# A helical minibinder against a nuclear transport factor 2 family protein

The starting design is a helical minibinder of 65 residues that lies across the β-strands of its target, a nuclear transport factor 2 family protein from Chitinophagaceae.

Target: MRKLFTVALMATIIFSCKNAEEKKEVATDVTYPYSLEKPDNWDIGSKENTLLVMNAFKAFEDNKVEDCLSYFADTVKWRADYMDQTFVKDSLRTAITNLRNSMQAIQVKMADFESVISKDKKDEWVTLWYTEIVTDKTGKKDSLAMVSDIKVSKGKIVELNESIRHFPTKKL

Starting design: MSKVDFIIQLVERSDYGAFNERAISVMLKRVALESSPEEIERLLDAFRKHPEFKQYQEQLERLLS

Every structure and effect described here comes from comparing computed models of the complex, with nothing measured.

The binder's helix 2 supplies most of the interface. Its A23, I24 and M27 gather around the target's W129, while R22 and V26 rest against the target's W42 and V116. Binder residues R22, K29 and R30 form salt bridges with the target's D149, D43 and E114, respectively.

From helix 1, K3 pairs with the target's D112 and E114, and F6 lies against D112 and W129. In the loop between these helices, D15 pairs with the target's R165, the backbone of A18 hydrogen-bonds to W129, and N20 hydrogen-bonds to D149.

Each variant is made from, and compared with, the best design so far, called the reference. All mutations are in the binder.

## D15V, N20F, A23G and K54Q

Together, D15V, N20F, A23G and K54Q are predicted to weaken binding greatly, and no reliable pose emerges. The mutations remove the side chains that pair with the target's R165 and D29 and hydrogen-bond to its D149. Glycine also takes away the methyl group that rests on the target's T127 and W129, and may loosen helix 2. Any of these could contribute.

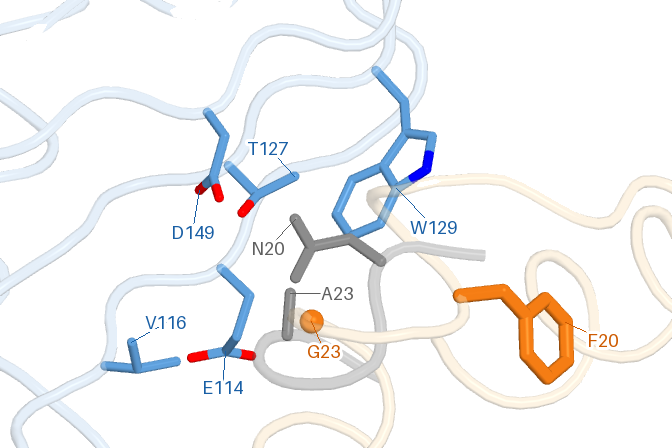
A23G and N20F near the target's T127, W129 and D149, with the variant laid onto the earlier pose, old side chains in gray, new ones in orange and target residues in blue. Only one of the repeated predictions is pictured each time, with dashes for its possible hydrogen bonds; the description keeps to bonds found in a majority of the models.

## S25V and Q55F

The variant carrying S25V and Q55F is predicted to bind more tightly and becomes the reference. Previously, S25 in helix 2 had no stable partner, and Q55 in helix 4 lay against the target's L36. Both new side chains just graze the target's P39. Nonpolar groups may suit this edge, but such light contacts explain little.

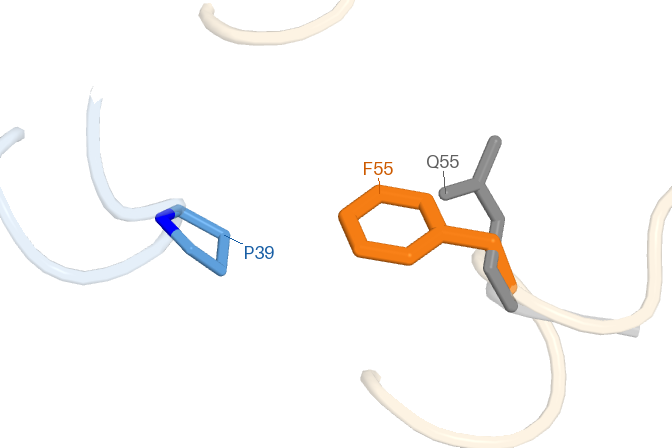
Q55F beside the target's P39, with the old binder laid onto the new pose.

## A23R and F55Y

Combining A23R with F55Y is predicted to weaken binding sharply, leaving the binder's placement uncertain. Alanine fits against the target's T127 and W129, where a long, charged arginine probably lacks room. Tyrosine adds only a hydroxyl at a marginal contact, so position 23 is the likelier cause.

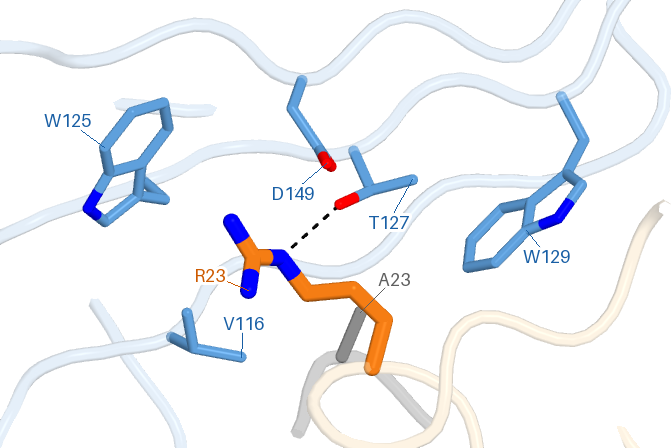
A23R among the target's V116, W125, T127, W129 and D149.

## E12G and R13E

With E12G and R13E, the design is predicted to bind more weakly. Neither helix 1 position holds a lasting contact with the target before or after, so the contacts offer no explanation. One possibility is that glycine destabilizes the helix.

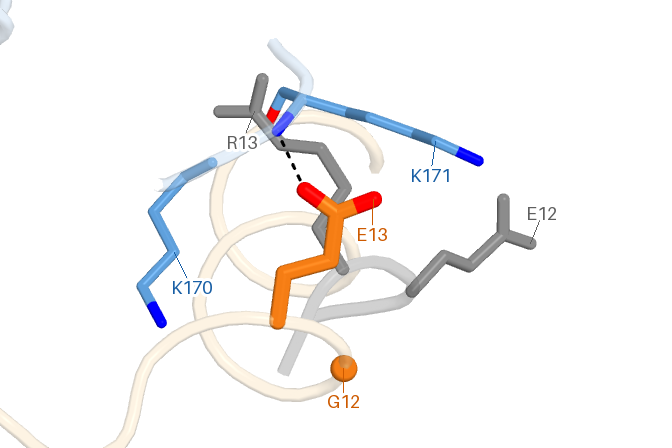
R13E and E12G with the target's K170 and K171.

## K3R, S14Q, R30L and R62K

The set K3R, S14Q, R30L and R62K is predicted to bind far more weakly, with no dependable pose. In the reference, R30 lies on the target's I44 and pairs with E114. Leucine could preserve the nonpolar contact but cannot supply the charge, which makes it a plausible culprit. K3R stays positive beside the target's D112, and the other positions had little or no contact.

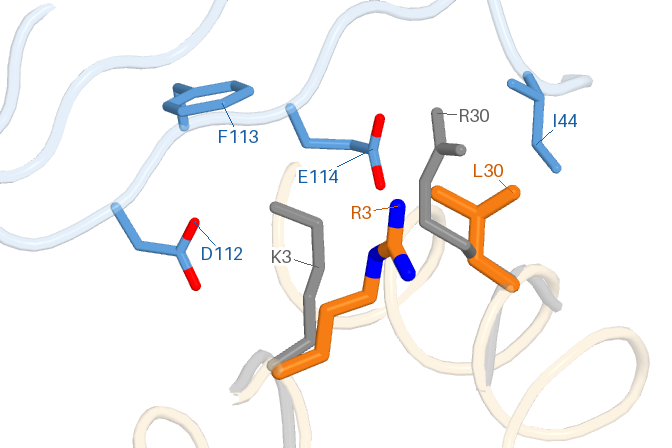
K3R and R30L near the target's I44, D112, F113 and E114, with the variant laid onto the earlier pose.

## I7L and N20Q

The pair I7L and N20Q is predicted to strengthen binding, and both are carried forward. Glutamine keeps the loop's hydrogen bond to the target's D149 and now lies against that residue instead of T127. Its longer reach may help. Position 7 has no stable target contact in either form, though leucine could favor helix 1 itself.

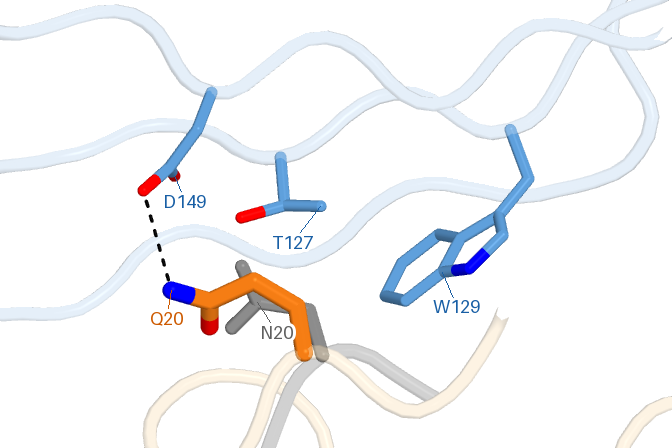
N20Q beside the target's T127, W129 and D149.

## K3T, D15E, R22Y and K29V

Introducing K3T, D15E, R22Y and K29V is predicted to weaken binding severely, and the pose becomes unresolved. The binder gives up the positive charges of K3, R22 and K29, which pair with the target's D112, D149 and D43. Leaving this acidic surface without partners probably matters more than lengthening the acid that faces the target's R165.

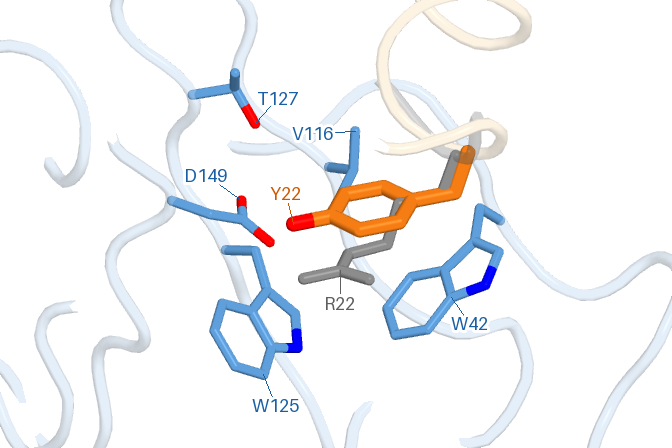
R22Y among the target's W42, V116, W125, T127 and D149, with the variant laid onto the earlier pose.

## V11I and S14G

V11I and S14G leave predicted binding essentially unchanged, and the reference stays. Neither position, in helix 1 or the following loop, engages the target steadily before or after. The binder's F6 gains a contact with the target's A111, without evident benefit.

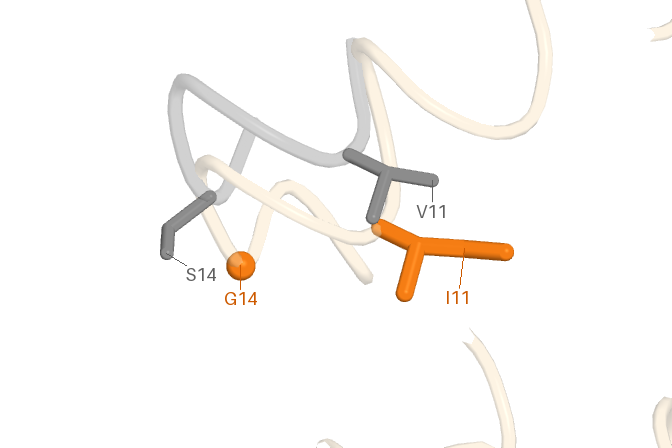
S14G and V11I, with no target residue close enough to be drawn.

## V11I, R13H, G17E and Q20N

A variant with V11I, R13H, G17E and Q20N is predicted to bind more tightly and takes over as the reference. Where G17 only brushed the target's R165, glutamate lies against R165 and H166 and hydrogen-bonds to both the backbone and side chain of H166. The pose shifts, and the binder's A18 also settles against R165.

The restored N20 keeps the hydrogen bond to the target's D149, H13 lightly touches its P168 and K171, and I11 still has no partner. A carboxylate suits the hydrogen-bond donors of this target loop, making E17 the likeliest source of the gain, though it is not tested alone.

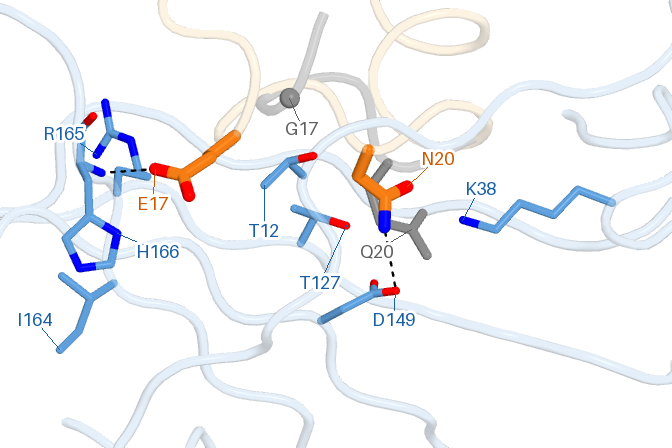
G17E and Q20N with target residues including D149, R165 and H166.

## A18W, E21K, R22L and H50W

A18W, E21K, R22L and H50W together are predicted to weaken binding greatly, and no clear pose is found. R22 lays its long chain against the target's W42, V116 and W125 while its charged tip pairs with D149. Leucine can offer only the nonpolar part. Tryptophan may also crowd the loop at the target's W129 and R165, whereas positions 21 and 50 had no steady contacts to lose.

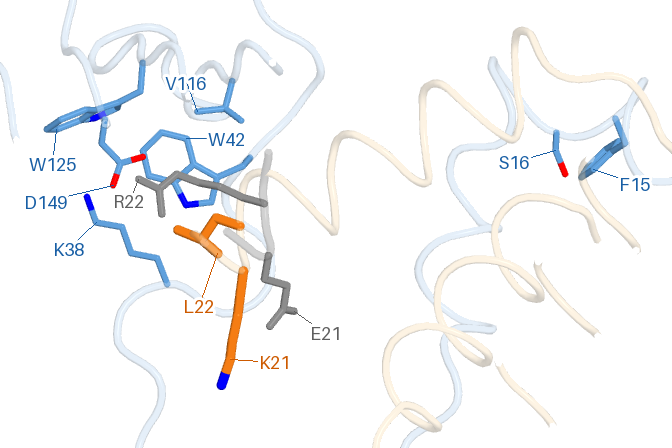
R22L and E21K with target residues including W42, V116, W125 and D149.

## E17G and E21P

When E17G is paired with E21P, the design is predicted to bind much more weakly. Glycine loses the hydrogen bonds to the target's H166 and merely skims R165. The pose moves, separating the binder's A18 from R165 and breaking the salt bridge between R22 and the target's D149. This supports a role for E17, although proline, which finds no target partner, may also disturb helix 2.

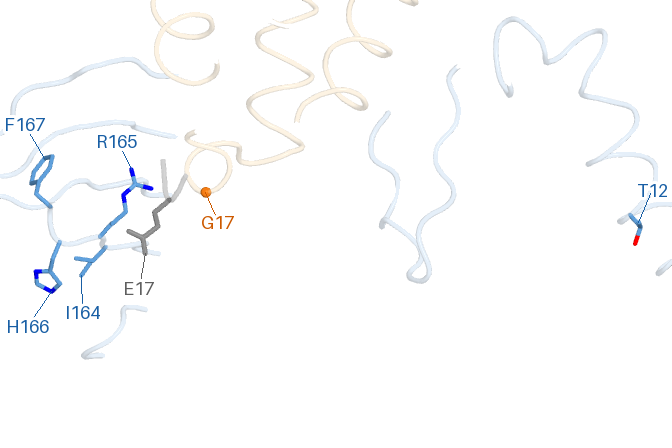
E17G beside the target's I164, R165, H166 and F167.

## L10W and H13V

L10W and H13V in helix 1 are predicted to weaken binding drastically, leaving no trustworthy pose. L10 only grazed the target's R165, and H13 its P168 and K171, so lost contacts hardly account for the result. The bulky tryptophan may crowd its neighbors, or the branched valine may strain the helix.

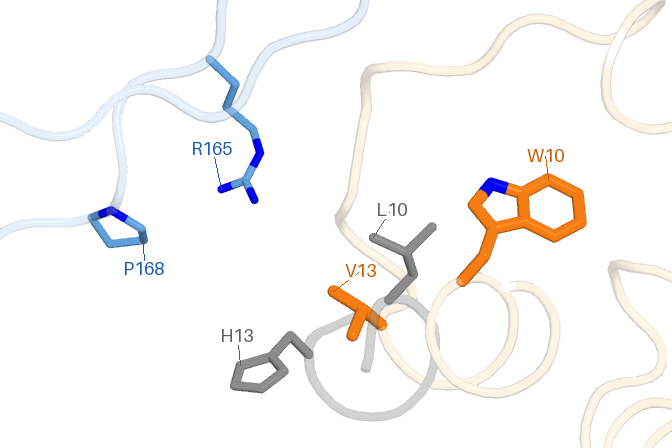
H13V and L10W near the target's R165 and P168.

## E17N and E21H

The E17N and E21H variant is predicted to bind far more weakly. Shorter and uncharged, asparagine makes no hydrogen bond to the target's H166 and hardly reaches R165. In the shifted pose, H21 brushes the target's L36 and N20 regains contact with T127. Polarity alone seems insufficient at position 17, although the binder's E21 is again lost alongside E17.

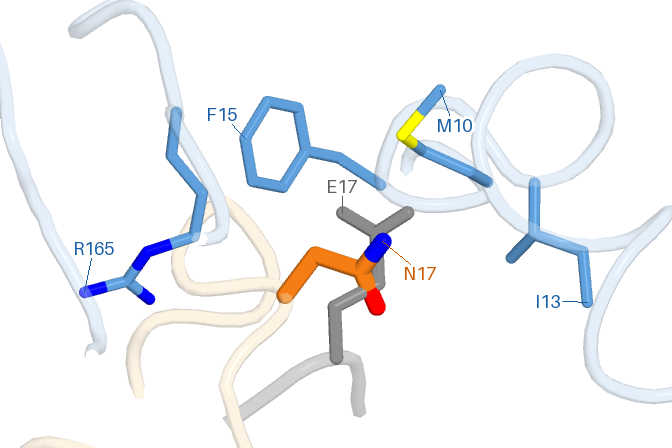
E17N with the target's M10, I13, F15 and R165, the old binder laid onto the new pose.

## K29E and F55W

Making K29E and F55W is predicted to weaken binding markedly, and the binder finds no definite placement. K29 hydrogen-bonds to the backbone of the target's W42 and pairs with D43. Glutamate could relieve repulsion from the target's nearby K119, but it cannot donate that hydrogen bond and would repel D43. F55 only skimmed the target's K18, so the charge reversal is the stronger suspect.

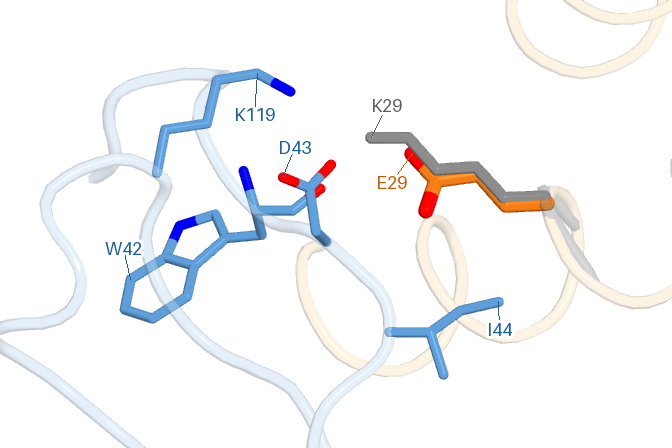
K29E near the target's W42, D43, I44 and K119, with the variant laid onto the earlier pose.

## F6W, Y16L, A18Y and Y56V

With F6W, Y16L, A18Y and Y56V, the binder is predicted to bind much more weakly and has no settled pose. F6 fits against the target's A111, D112 and W129, and A18 sits by W129 and R165, so larger rings could displace either contact. Y16 and Y56 have no regular target partners but may support the binder's own fold.

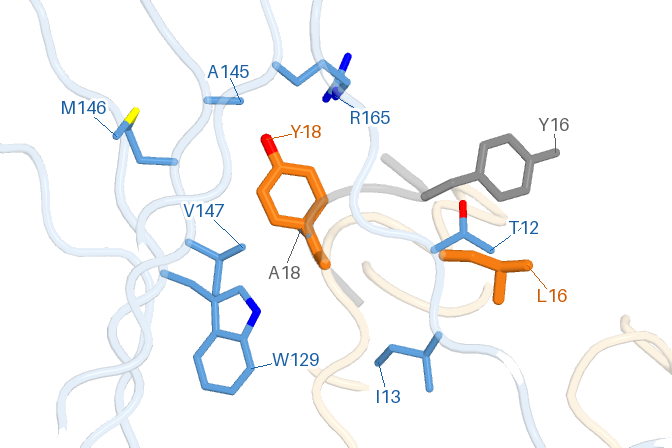
A18Y and Y16L with target residues including W129, V147 and R165.

## K3F and D15K

K3F combined with D15K is predicted to cause a large loss of binding, with no credible pose. Phenylalanine can reproduce neither the salt bridge from K3 to the target's D112 nor its hydrogen bond to the F113 backbone. Lysine at position 15 would meanwhile face the target's R165 with a like charge.

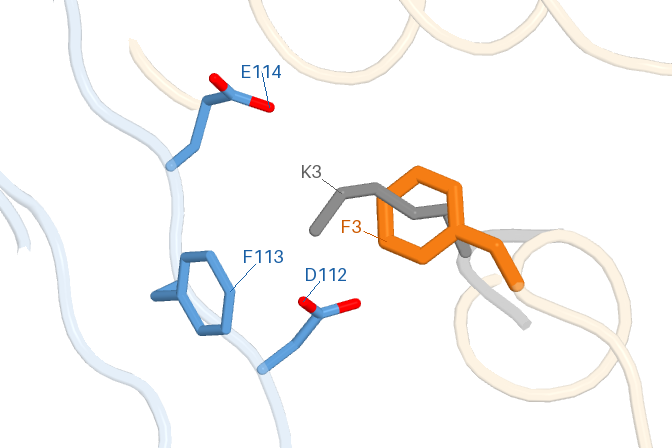
K3F beside the target's D112, F113 and E114, with the variant laid onto the earlier pose.

## K3R, H13W, D15M and A18F

The combination of K3R, H13W, D15M and A18F is predicted to bind more weakly. Arginine preserves the bonds to the target's D112 and F113 and adds a salt bridge to E114. F18 retains its backbone hydrogen bond and spreads over the target's W129, A145, M146, V147 and R165, so a ring can fit here. W13 and M15 both rest on the target's P168.

However, the salt bridge from position 15 to R165 is gone, and in the shifted pose E17 loses its hydrogen bonds to the target's H166. The added nonpolar contact apparently fails to compensate for these polar losses.

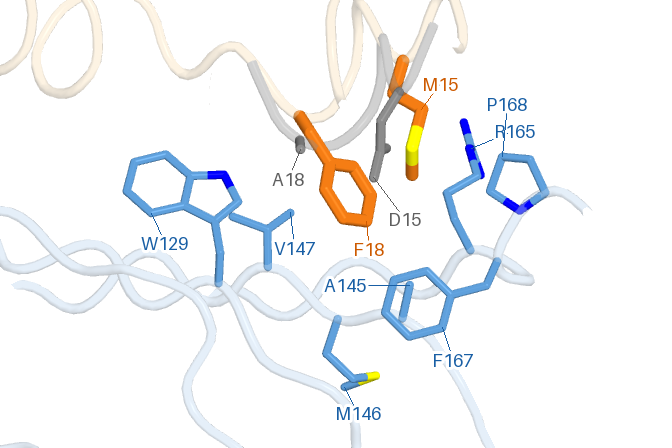
A18F and D15M with target residues including W129, V147, R165 and P168.

## D15K and E21D

D15K with E21D is predicted to weaken binding greatly. Lysine loses the salt bridge to the target's R165 and finds no other partner, while position 21 remains without steady contact. As the pose shifts, the binder's E17 pairs with R165 but releases the target's H166, and A18 leaves R165. This suggests that D15 satisfies the arginine and so frees E17 to engage H166.

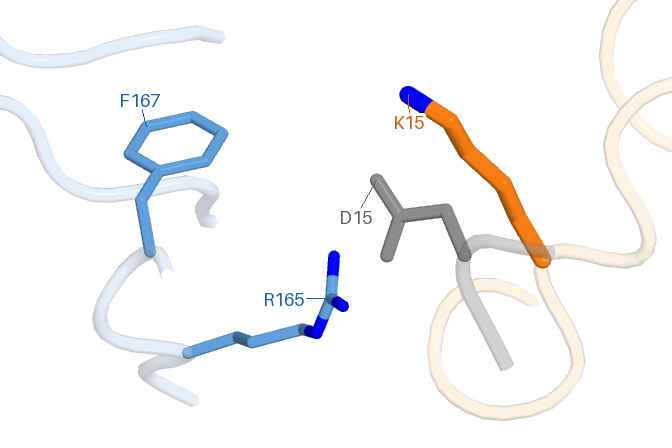
D15K near the target's R165 and F167.

## What the target asks of a binder

The best design overall is the reference formed by V11I, R13H, G17E and Q20N. It differs from the start by I7L, V11I, R13H, G17E, S25V and Q55F. It is predicted to bind far more tightly than the starting design, and its interface is modelled with confidence.

Final design: MSKVDFLIQLIEHSDYEAFNERAIVVMLKRVALESSPEEIERLLDAFRKHPEFKFYQEQLERLLS

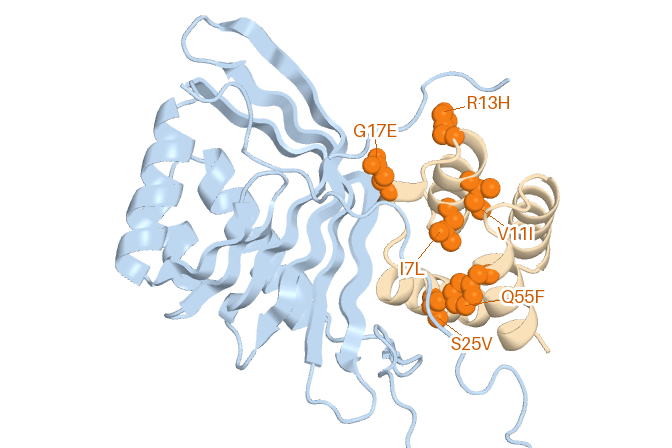
The whole final complex, with the target in pale blue, the binder in pale orange and side chains that differ from the start as orange spheres.

Because mutations come in groups, the preferences at individual positions are inferences. The predictions favor a nonpolar center, with the binder's F6, A23, I24 and M27 around the target's W129 and V26 against W42, I44 and V116. Alanine appears well sized for position 23. Around this center, they favor long, positive side chains at binder positions 3, 22, 29 and 30, facing the target's D112, D149, D43 and E114.

In the binder's loop, the predictions favor aspartate at 15 for the target's R165, glutamate at 17 for H166, and an amide, asparagine or glutamine, at 20 for D149. Alanine at 18 suffices for the backbone hydrogen bond to W129. They disfavor removing or reversing the paired charges, crowding the center, and adding bulky nonpolar groups at the expense of the loop's polar bonds.